# A nanobody against a Corynebacterium DUF3558 protein

A phenylalanine on one of the target's loops rests against the framework of the starting nanobody, an unusual partner in an interface built mostly from the CDRs. The target is a DUF3558 family protein from Corynebacterium, possibly just one domain of it, and the binder is a VHH of 115 residues. Every structure and outcome here comes from computational prediction, with no experimental check.

Target sequence: MGKRILSAIAAITTAALLSSCAPATSQAPETDTDVAATTQTELPPGFYLGEEFIEIGEFNPNKVELIDLCEEIPDEVLLEAGMINNGTGGIEGSESIICTLRAQEKTLSKGDFSLISDALTKQVFQDNDLIIEPRLTKTVPGSFFYAFPSDNASCFIATETSQGLISVVYDNPFTGAPQEDLCHPALKALESIYFQLRGK

Starting nanobody: QVQLQESGGGLVQAGGSLRLSCAVSGITNYNWMAYWYRQAPGKQRELVAIIRSRNPTSYADSAKGRFTISRDNTKNTVYLQMDNLKPEDTAVYYCNARVQVREYWGQGTQVTVSS

Residues are numbered sequentially along each chain, with no antibody numbering scheme. The phenylalanine is target F174, which meets binder L47 and A60. Elsewhere, CDR1 lies along the target loop from I91 to S96, CDR2 reaches the strand residues T100, D112 and D171, and CDR3 spans a helix and the loop carrying F148, S150 and D151. Each variant is built on the current lead and compared with it, beginning with the starting design.

## The target's surface loops

E103A shortens a CDR3 glutamate that lies against target F148 and hydrogen-bonds to target S150. The variant scores below the current lead and is set aside. Its position on the target is too uncertain for new contacts to be read. Alanine has neither the reach nor the carboxylate of glutamate, so losing the hold on this loop is a plausible cause.

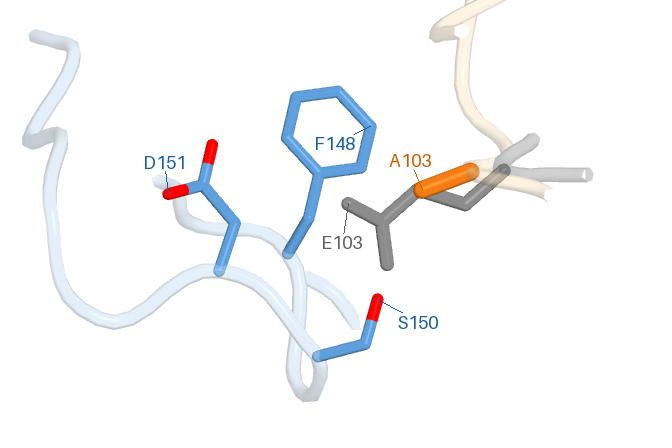
E103A beside target F148, S150 and D151, with the old side chain in gray, the new one in orange and target residues in blue. Throughout, dashed lines are the polar contacts of just the one model drawn; the text follows the consensus of the predictions, so the two can differ.

S58N replaces a CDR2 serine that only grazes target F174. Predicted affinity is essentially unchanged, and the serine stays. The asparagine lies against both P173 and F174 of the target, but a polar amide probably gains little from covering these nonpolar rings.

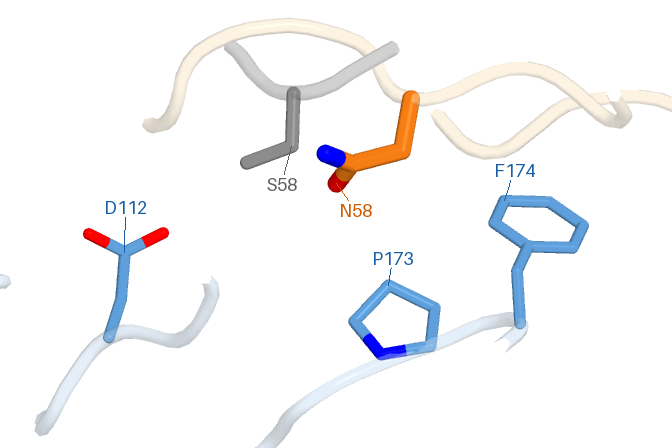
S58N with target D112, P173 and F174.

In CDR1, N29K puts a lysine in place of an asparagine that makes glancing contact with target S94 and E95. Computed binding holds level, so the swap is not kept. The lysine rests on S94 and forms no salt bridge with E95, which suggests that the nearby negative charge is not easily exploited from here.

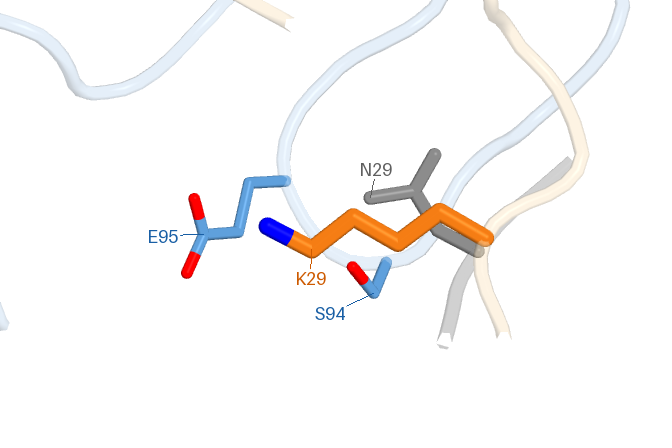
N29K next to target S94 and E95.

N31Q lengthens a CDR1 asparagine that sits against target I91 and I98 and hydrogen-bonds to both the backbone and the side chain of target S96. The variant scores about the same as the current lead, which remains in place. Glutamine keeps the contact with I98 and picks up G93, but loses I91 and the bonds to S96. Either the new contact compensates, or those bonds are worth less than they appear.

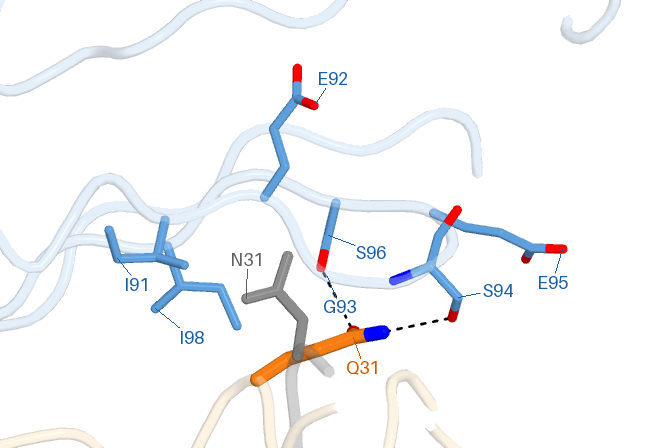
N31Q among target I91, G93, S96 and I98.

## The aspartates and the nonpolar patches

R52K exchanges one positive side chain for another in CDR2, where the arginine lies against target D112 and forms salt bridges with D112 and D171. The modelled interaction is about as strong as before, and the arginine is retained. Lysine bridges the same aspartates, with its close contact shifting to D171. The charge probably matters more than the shape of the group carrying it, although no neutral residue is tested here.

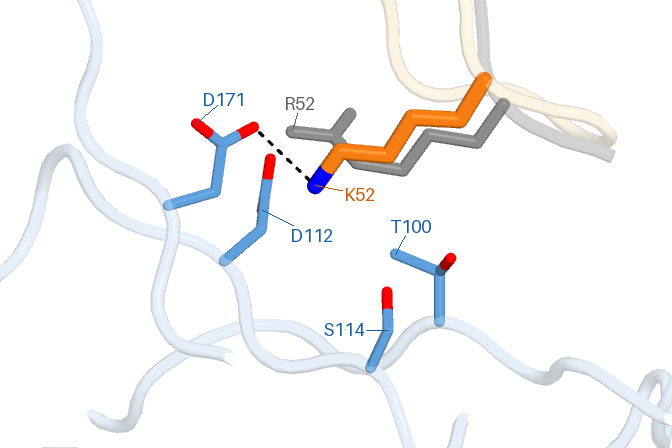
R52K facing target D112 and D171, with T100 and S114 nearby.

Y59V removes the ring of a CDR2 tyrosine that just brushes target F174. The swap makes no real difference to predicted affinity and is not carried forward. Valine touches F174 just as lightly, so this side chain seems to have little part in the interface.

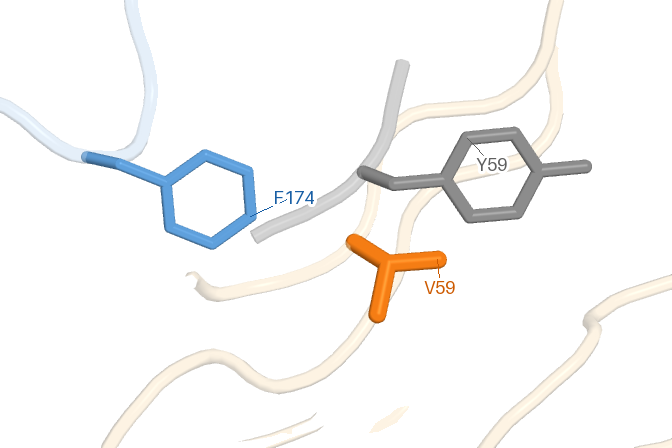
Y59V near target F174.

V101L enlarges a CDR3 valine nestled among target V124 and F125, on the helix, and L130, on a loop. Computed binding goes down, and the valine stays. The variant has no reliable placement on the target, so the reason can only be guessed. Leucine is also hydrophobic, but it is longer and branches farther from the backbone, and it may not fit a space that suits valine.

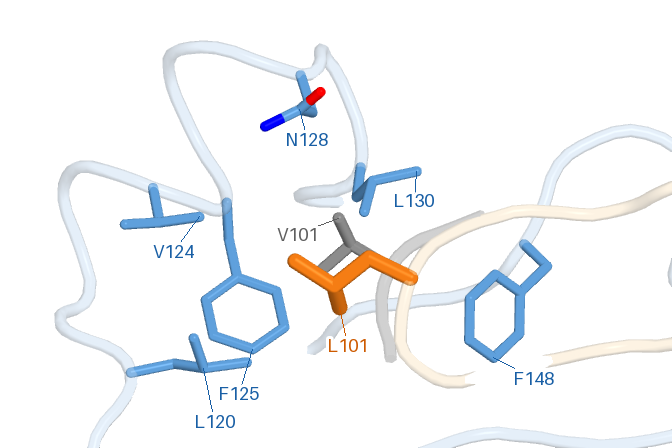
V101L against target V124, F125, N128 and L130.

Y35R brings a positive charge to a CDR1 position where tyrosine only skims target D151. The variant scores level with the current lead and is left aside. The arginine does lie against D151 and forms a salt bridge with it. The cost of stripping water from both charges may cancel the attraction, as often happens with surface ion pairs.

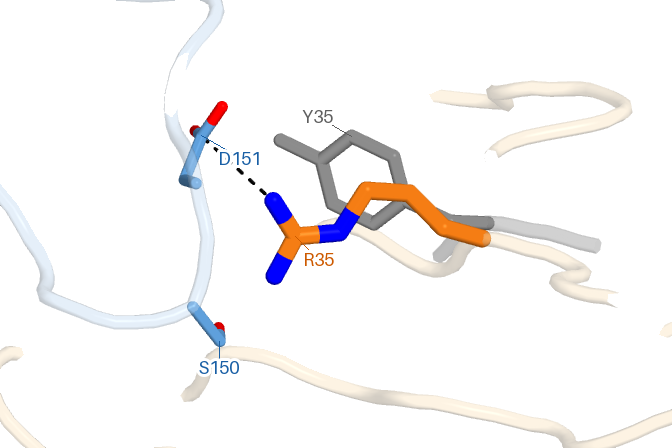
Y35R beside target S150 and D151.

N31R returns to the CDR1 asparagine that touches target I91 and I98 and hydrogen-bonds to target S96. This swap is predicted to weaken binding and is dropped. The complex is too uncertain to show where the arginine goes. Since glutamine is tolerated without the S96 bonds, their loss alone is an unlikely explanation, and the greater bulk or the charge of arginine next to the isoleucines is a better candidate.

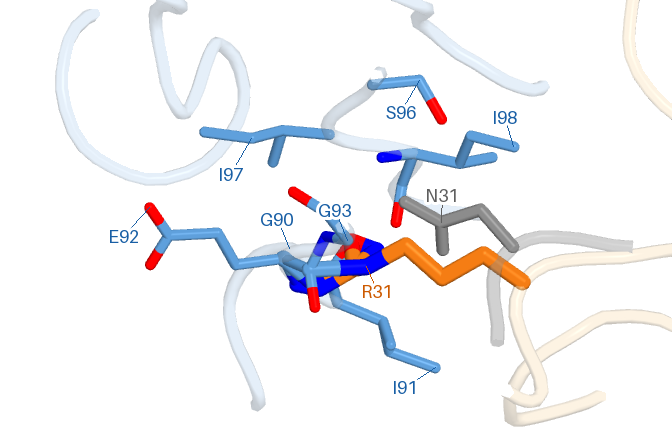
N31R with the target loop from G90 to S96 and the strand residues I97 and I98.

## The strand face and its neighbouring loop

S53W puts a large aromatic ring at a CDR2 position where serine touches target I91. Predicted affinity increases, and this variant becomes the current lead. The tryptophan reaches I98 and I116 on the target's strands. Its broad indole ring probably buries nonpolar surface that serine is too small and too polar to cover.

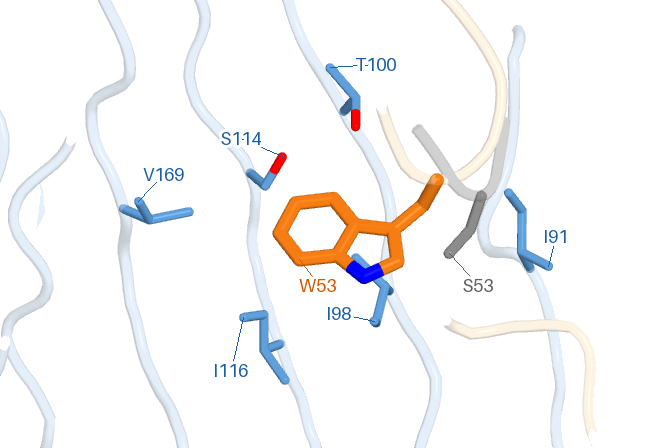
S53W over target I91, I98, S114, I116 and V169.

N29D gives a negative charge to the CDR1 asparagine, which in this lead lightly touches target G93 and S94. The modelled interaction gets stronger, so the swap is carried forward along with W53. The aspartate lies against target E95 and hydrogen-bonds to its backbone, even though this brings like charges close together. A short carboxylate is a good acceptor for a backbone NH, and that bond may outweigh the repulsion. Together with the neutral result for lysine, this suggests that fit to the loop backbone counts for more here than charge pairing.

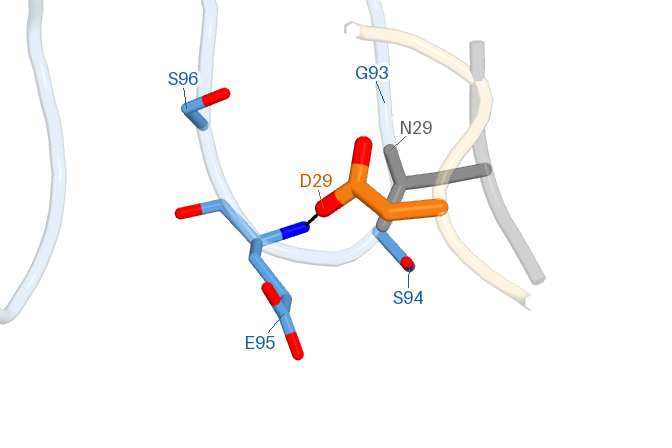
N29D along target G93, S94, E95 and S96.

W53P replaces the CDR2 tryptophan, now resting on target I98 and S114, with proline. The variant scores below the current lead, and the tryptophan is kept. Proline reaches only target I91, much as serine does. Other contacts shift too: binder D29 trades its bond to the E95 backbone for one to the S94 backbone and touches G93, while binder Y35 loses a hydrogen bond to target D151 and binder R98 moves against that aspartate. Both small residues tried at position 53 leave the strands uncovered, which is the likeliest reason, though proline may also distort the loop.

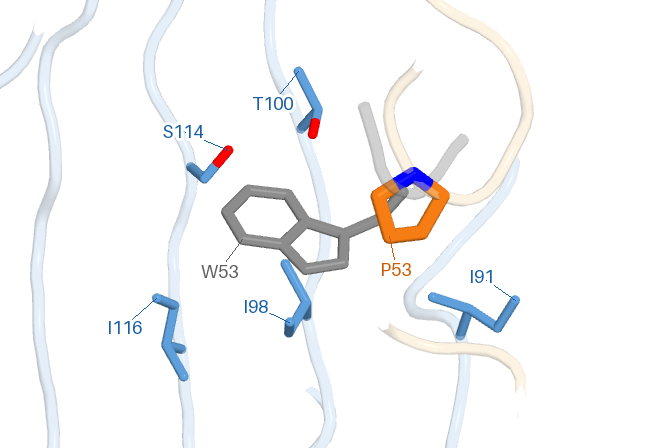
W53P with target I91, I98, T100, S114 and I116.

M33W enlarges a CDR1 methionine that has no consistent contact with the target in this lead. The swap is predicted to weaken binding and is not adopted. The new ring only grazes target I98, S114 and V169. Meanwhile binder W53 loses its contact with S114, and binder D29 loses its bond to the E95 backbone while gaining a contact with G93. The added tryptophan seems to crowd its neighbours without finding a good seat of its own.

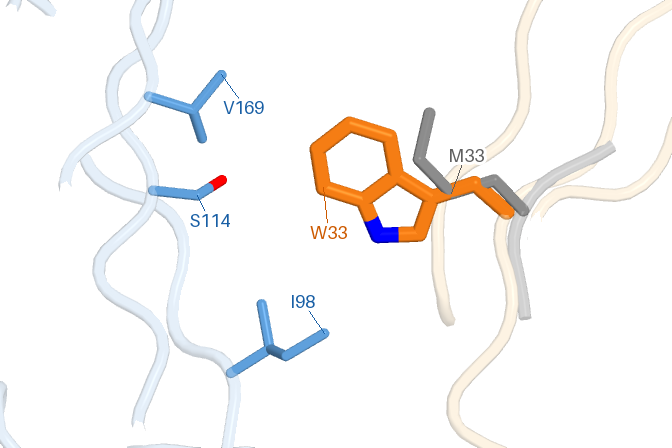
M33W near target I98, S114 and V169.

## Around target F148 and D112

R98I removes the charge from a CDR3 arginine that lies against target F148 and forms a salt bridge with target D151. Computed binding goes up, and the variant becomes the current lead, carrying D29, W53 and I98. The binder's isoleucine keeps the contact with F148, binder M33 now meets that ring too, and binder R52 takes over the salt bridge to D151. On the other side, binder D29 gains a bond to the target's S94 backbone, and binder Q100 loses one to the E95 backbone. A compact nonpolar side chain probably suits F148 better, and giving up the salt bridge may cost little because another arginine supplies it.

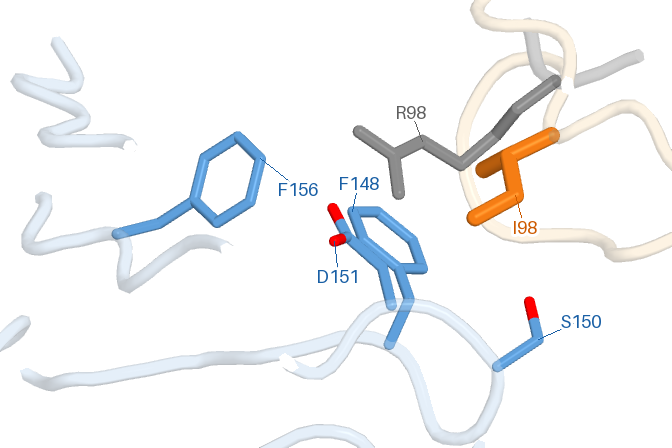
R98I beside target F148, S150, D151 and F156.

P56S replaces a CDR2 proline that now sits against target D112. Predicted affinity decreases sharply, and the proline stays. Serine keeps only a faint contact with D112. Farther away, binder M33 loses its contact with target F148, and binder N96 its hydrogen bond to target S150. The local change alone hardly explains so large a drop. Proline restricts the backbone, so it may hold CDR2 in a shape that seats the rest of the binder.

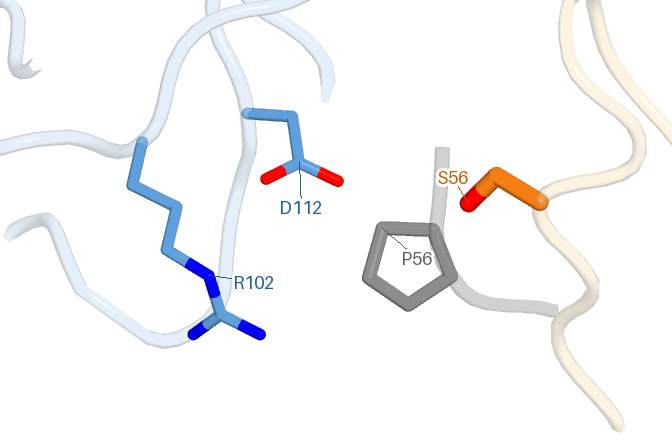
P56S next to target R102 and D112.

M33W is now made on the lead containing R98I, where the methionine lies against target F148 and F156. The variant scores far below the current lead and is discarded. Tryptophan touches the same phenylalanines, but binder P56 loses its contact with target D112, and binder N96 its bond to target S150. In both settings, then, tryptophan here disturbs contacts elsewhere. The rigid ring is probably too bulky for a space that flexible methionine can adapt to.

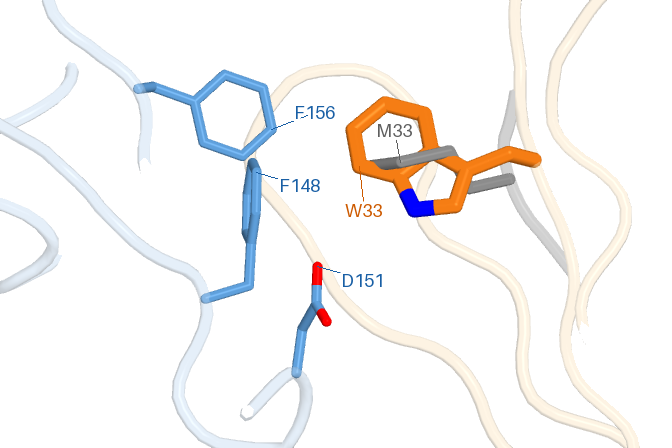
M33W among target F148, D151 and F156.

## What this target wants from a binder

The best design is N29D/S53W/R98I. It scores far above the starting nanobody, and its interface is predicted with confidence.

Final nanobody: QVQLQESGGGLVQAGGSLRLSCAVSGITDYNWMAYWYRQAPGKQRELVAIIRWRNPTSYADSAKGRFTISRDNTKNTVYLQMDNLKPEDTAVYYCNAIVQVREYWGQGTQVTVSS

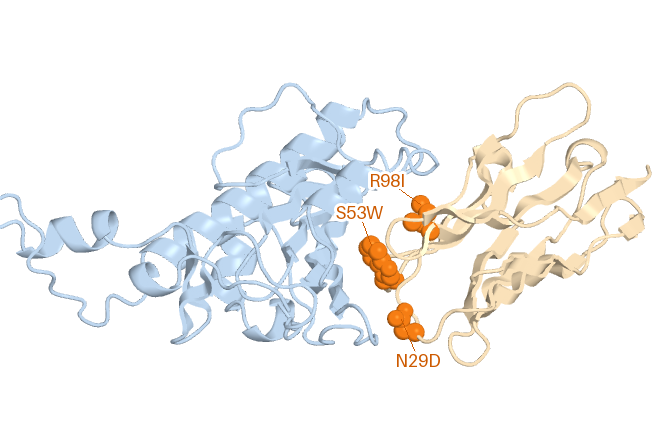
The whole final complex, with the target in pale blue, the binder in pale orange and the side chains that differ from the start as orange spheres.

The predictions favor nonpolar side chains sized to each patch. Binder position 53 wants a large aromatic residue, and in the final design its tryptophan covers target I98, S114, I116, F156 and V169. Target F148 is well served by isoleucine at binder position 98 with methionine at 33, and the patch around target V124, F125 and L130 by valine at 101. Proline at 56 should stay, probably for the shape it gives CDR2.

Among the polar contacts, the predictions favor aspartate at binder position 29 against the backbone of the target's G93 to E95 loop, and glutamate at 103 for its bond to target S150. Position 31 accepts asparagine or glutamine. Position 52 faces the target's aspartates, D151 and D171 in the final design, and either arginine or lysine serves there in the starting one. Binder L47, I50, S58 and A60 cover target F174, although the swaps tried at 58 and 59 bring no predicted gain.

The swaps to avoid, by these predictions, are those that add bulk at binder positions 33 and 101, put arginine at 31, shrink 53 or 103, or trade the proline at 56 for serine. Adding a positive charge near the target's acidic residues, as at 29 and 35, does not by itself improve computed binding.